User: The target is a galectin, with this sequence: MSEKFEITNMDMRAGTSLKLKGKIDDNCDGFVINLGQGTDKLGLHFNPRFKESTIVCNSRDGSQWGREQRENHLCFSPGSEVKLTMTFEGDKFKVKLPDGHELTFPNRLGHSHLSYLGVQGGFSISSFKFEE
The starting minibinder is: EPVQVRFTVSAETAEIVIERIRELRRSGKYPEYFEENFTVTIRPNADDRYELILSSRRRRRERDVEVSKKPARLLVQFALLLFGPDGPFFDDD

This is the structural model for those sequences.
């Protein structure tokens, strides 16, 4: 079972970027990075799925998942180290992948700031930095 | 409410972290700012897992929430330095 990393009660504001480095487990099906206000208030659920060769993004409000947004651009694989940059722009999230490709996801829940980060599944974080 | 950074780890990893914290405190190398402003809690979770929780201490004046001297990023960076394998105090030669 992979390690789980969480931050609660943080204050990530619009205009802030989050740079993450980590290693993807050799035999995992995927991993999850969640940003929001708590486990049941997710502005961005970012879920690369290796068997589907897809990045799935969604939102969560209480027990209700929103409509999935699927991205077919998956430029990293199990066993590799990856660097991701996630930017909260207020009206949307932007995720820069290791090869420079960017995806966006709307701020459906209208969060004014982000207080929760969760990382789980086959991703072991080794570096974490906010940039403004 | 206090900023918390939480790692869920194996018992083996938890034991390593406990000894690293104890060693830092015995040697006087545990940063004074961190000792004054944060607590480290280590407790069991289900299935032989442990939670390593780094939490900011409650201020002497509970109303003075904007006096927090460390943004969440510095707290996370310090937790990674303390608990991570690449920290300057945890050389594995």

Advisor: Every structure and effect described here is computed, not measured, with outcomes resting on how a predictive model scores the interface.

User: The first mutant has R6F, T8R and T13K. Binder R6 and T8 pair through their backbones with target E6 and K4, while T13 grazes target E3. What happens?

Advisor: It scores below the starting design, which remains the template. No reliable pose emerges, so the cause is unclear.

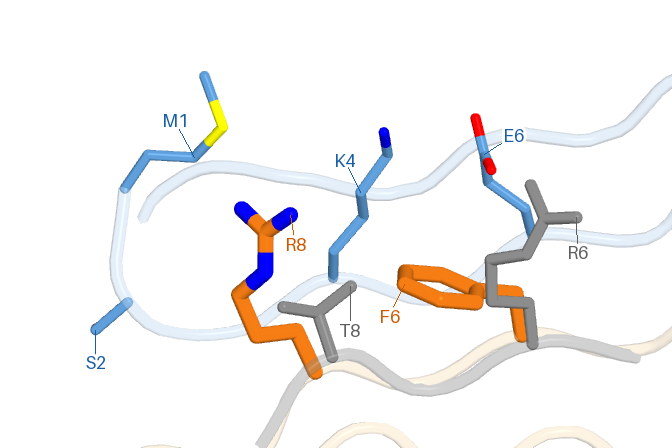
R6F and T8R near target M1, S2, K4 and E6, with old side chains gray, new ones orange and target residues blue. These views use one predicted model apiece and draw its polar contacts as dashes; the text counts only contacts that most of the models share.

User: What about K69R with F83I? Both old residues lie in helix 3, without steady target contact.

Advisor: This scores far above the template and replaces it. R69 packs against target D11 and F130 and forms a salt bridge with E132, while I83 stays out of contact. Arginine's reach probably helps, though neither substitution is tested alone.

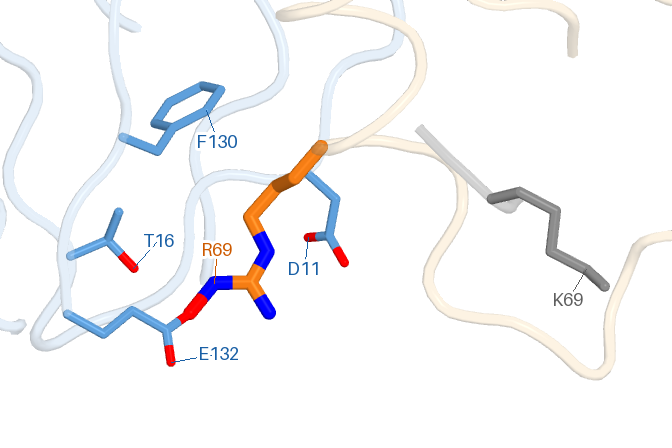
K69R near target D11, T16, F130 and E132, with the old binder overlaid on the new pose.

User: Next are F7R and L80M. Binder F7 rests on target F5 and I125, and L80 on I125 and S126.

Advisor: The mutant scores far below the template. The binder shifts: both new residues meet target F5, which binder V76 loses. R7 hydrogen-bonds to the backbone of target I125, but its charge may suit this hydrophobic patch poorly.

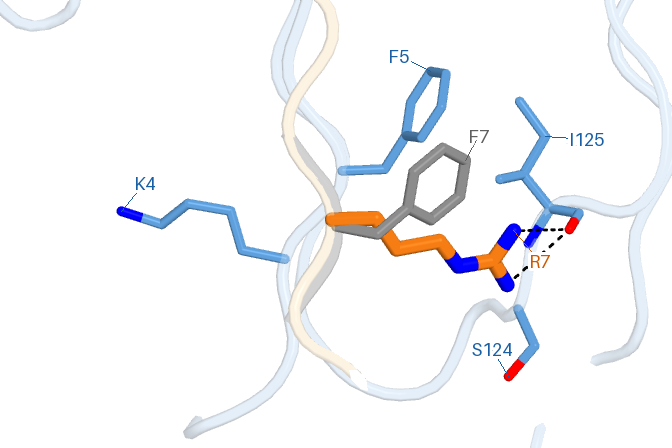
F7R near target K4, F5, S124 and I125.

User: And E51K, R73I and L80I? E51 has no steady partner, R73 packs against target K129, and L80 against I125 and S126.

Advisor: Together they score below the template. I73 meets target F130 instead, I80 adds S127, and binder R69 loses target D11. These contacts offer no clear explanation.

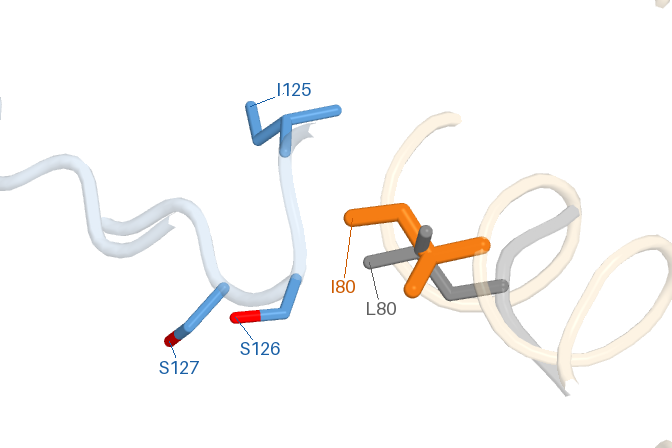
L80I near target I125, S126 and S127.

User: How do R6Y and A72Y fare? R6 has backbone pairing and a salt bridge with target E6, and A72 touches target I7.

Advisor: They score far below the template. Y6 keeps the pairing but cannot form the salt bridge, and Y72 lies against target M10 and F130. Lost charge or excess bulk could be responsible.

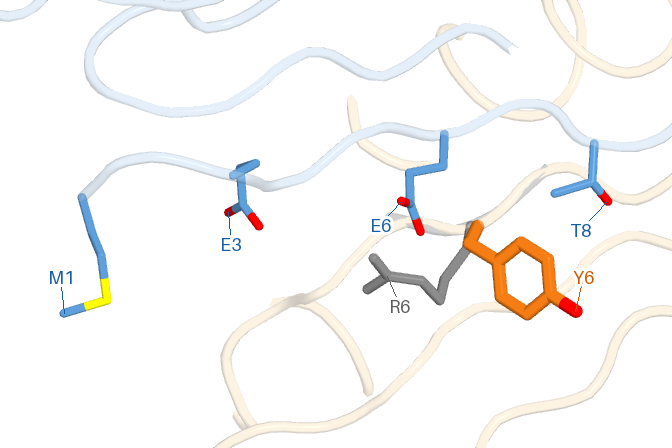
R6Y near target M1, E3, E6 and T8.

User: What does R73N do alone? The arginine leans on target K129.

Advisor: It scores above the template and is carried forward. N73 packs against target K129 and F130 and hydrogen-bonds to the F130 backbone. A short amide seems suited to that strand edge, and it removes a positive charge beside a lysine.

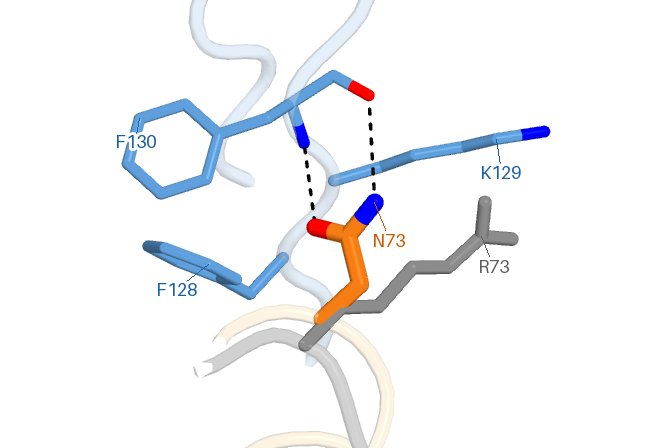
R73N near target F128, K129 and F130.

User: Now E1K, V3A and R6V. Binder E1 brushes target N9, V3 skims I7 through M10, and R6 bonds with E6.

Advisor: The result scores far below the template. K1 packs against target N9, but binder T8 stops packing against target K4. V6 keeps the backbone pairing without the salt bridge, again suggesting that the charge matters.

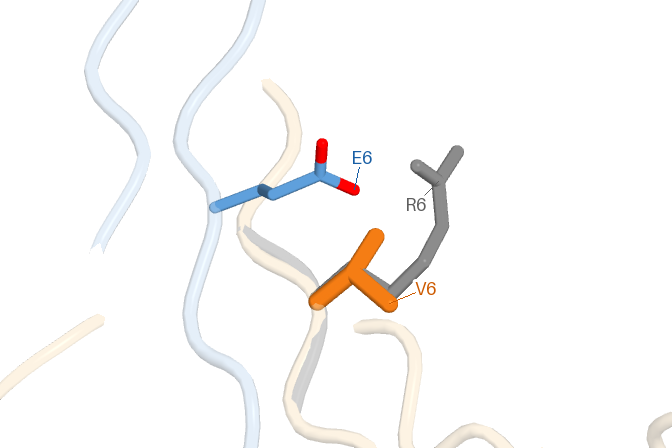
R6V beside target E6.

User: What about V3I, at that same valine lightly touching target I7 through M10?

Advisor: It scores level with the template, which stays. I3 sits more firmly against target I7, N9 and M10, so extra packing here apparently adds little.

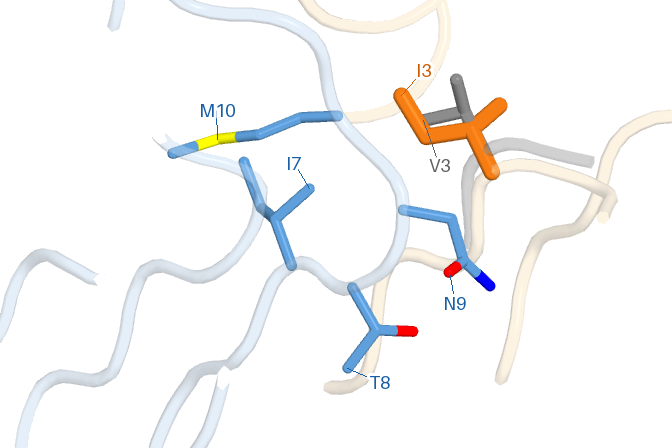
V3I near target I7, T8, N9 and M10.

User: Then come V5M and R69F. V5 sits on target F5 and I7, and R69 now only grazes D11.

Advisor: This pair scores far below the template. M5 keeps both partners and F69 brushes target D11 and E132, but the pose moves, costing packing at binder T8, N73 and V76. Methionine may be too long, or phenylalanine ill suited to acidic neighbors.

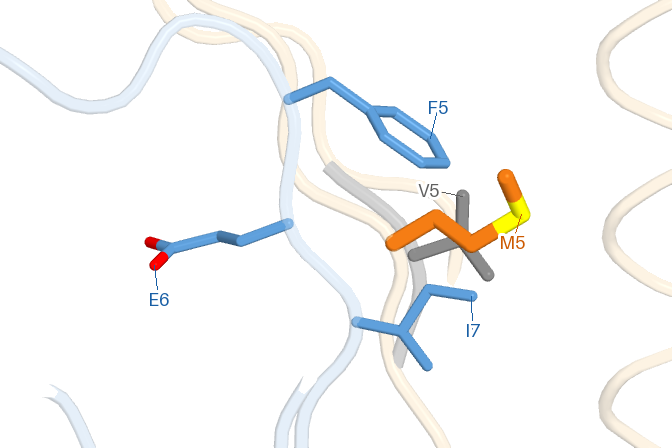
V5M near target F5, E6 and I7.

User: And V3N with L80I? V3 skims target I7 through M10, and L80 covers I125 through S127.

Advisor: They score far below the template, with no dependable pose to interpret. Both mutants containing L80I lose ground, but it never appears alone.

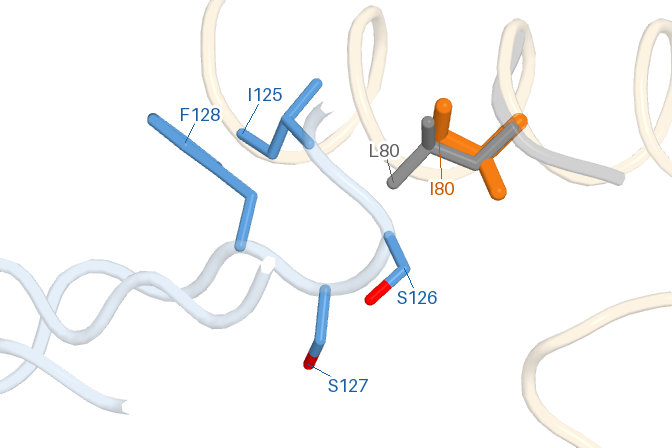
L80I near target I125 through F128, with the mutant overlaid on the earlier pose.

User: What of D48G, V65P and A72V? Only A72 has a steady contact, with target F130.

Advisor: This mutant scores above the template and takes its place. V72 nestles among target I7, F128 and F130, while G48 and P65 remain off the interface. Valine plausibly fills a hollow where tyrosine may be too large, though the other substitutions could contribute.

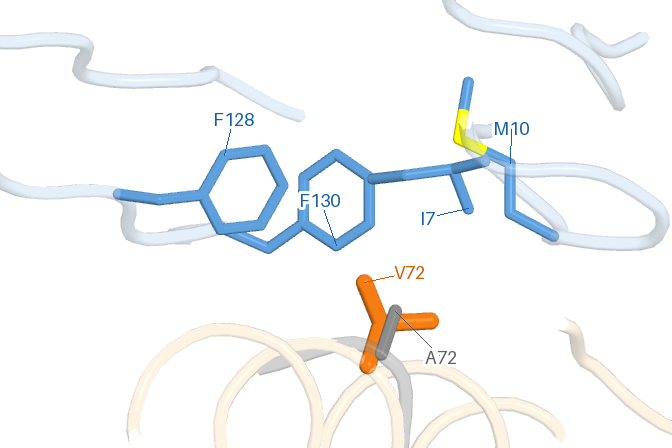
A72V near target I7, M10, F128 and F130.

User: Next, E66R and L81D, at two helix 3 residues with no lasting target contact.

Advisor: The mutant scores about even with the template, which is kept. Neither new residue engages the target, which probably explains why.

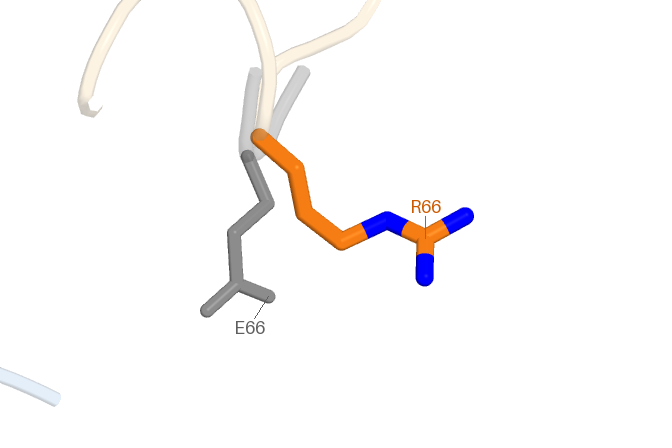
E66R, with no target residue close enough to draw.

User: How about F7L, R69Q and N73G? F7 rests on target F5. R69 bonds to target D11's backbone and pairs with E132, near the like-charged R13. N73 holds target K129 and F130.

Advisor: They score below the template. L7 still meets target F5, and Q69 keeps the D11 bond, but the salt bridge goes. G73 loses the hydrogen bond to target F130. Those polar losses are likely contributors.

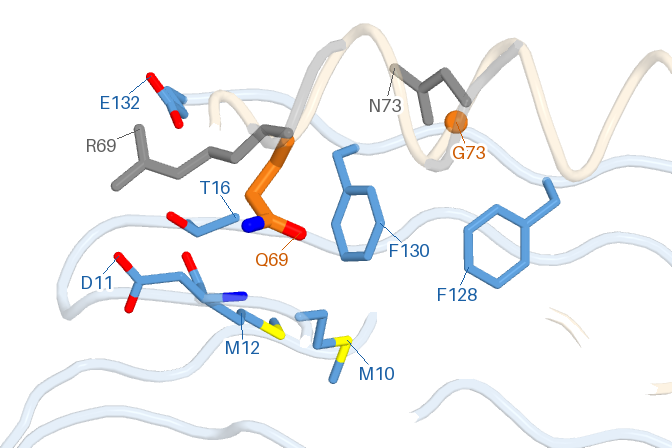
R69Q and N73G near target M10, D11, M12, F128, F130 and E132.

User: And E1G, F7P and R49V? E1 packs against target N9, F7 against F5, and R49 grazes M1.

Advisor: This combination scores below the template. G1 and V49 make little or no contact, and binder R6 loses its salt bridge. P7 still touches target F5, but proline lacks a backbone NH and may distort the strand.

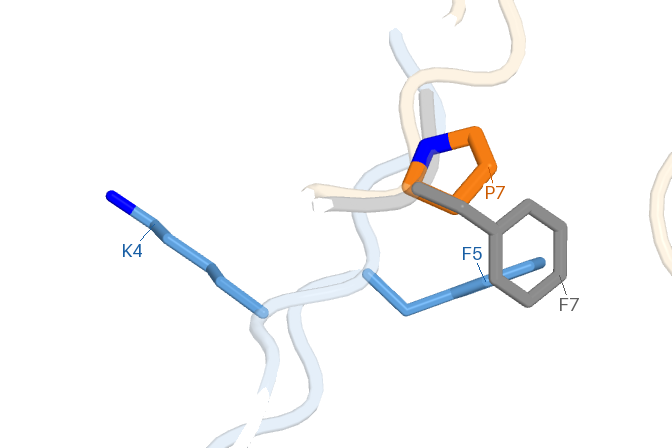
F7P near target K4 and F5.

User: What happens with V3M, V5K and R69Q? V3 brushes target I7 through N9, V5 sits on I7, and R69 bonds with D11 and E132.

Advisor: It scores far below the template and yields no trustworthy pose. Lysine facing hydrophobic target I7 is a suspect, but only a guess.

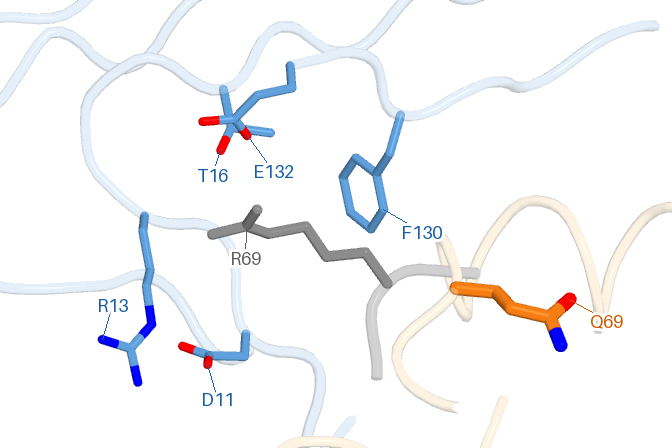
R69Q near target D11, R13, T16, F130 and E132, with the mutant overlaid on the earlier pose.

User: What about V5A, N73M and L80V? V5 contacts target I7, N73 holds K129 and F130, and L80 spans I125 through S127.

Advisor: These score far below the template. A5 hardly reaches the target, M73 loses the F130 hydrogen bond, and V80 retains only target S126. Thinner contact at all three sites is the likely reason.

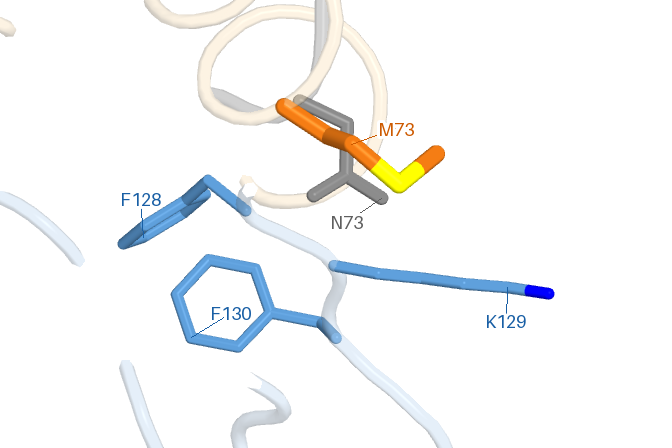
N73M near target F128, K129 and F130.

User: Which design is best overall?

Advisor: The template carrying D48G, V65P, K69R, A72V, R73N and F83I scores far above the start, with a confidently predicted interface: EPVQVRFTVSAETAEIVIERIRELRRSGKYPEYFEENFTVTIRPNADGRYELILSSRRRRRERDPEVSRKPVNLLVQFALLLIGPDGPFFDDD

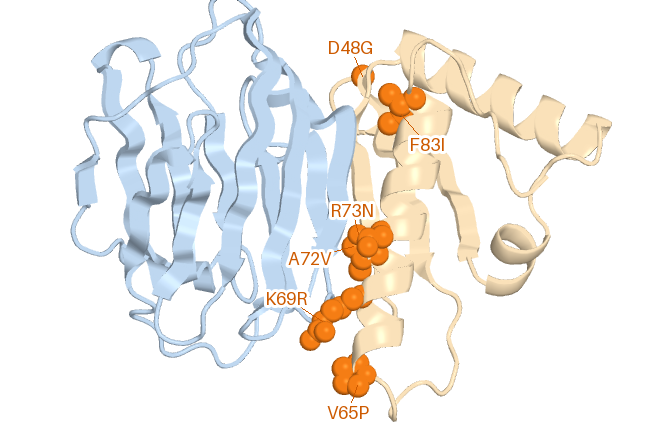
The final complex, with the target pale blue, the binder pale orange and side chains that differ from the start as orange spheres.

User: What does this target want from a binder?

Advisor: The predictions favor a strand and a helix working together. Binder Q4, R6 and T8 pair through their backbones with target T8, E6 and K4. R6 adds a salt bridge to target E6, while hydrophobic V5 and F7 cover target I7 and F5.

On the helix, they favor arginine at 69 for target D11 and E132, and a short amide at 73 for the F130 backbone. Compact valines at 72 and 76 meet the target's hydrophobic patch of F5, I7, F128 and F130, and leucine at 80 spans I125 through S127.

They argue against losing the arginine at 6 or 69, charge at 5 or 7, proline in the strand, a large ring at 72, and resizing V5 or replacing L80. These warnings all come from combined substitutions, so the individual preferences remain inferences.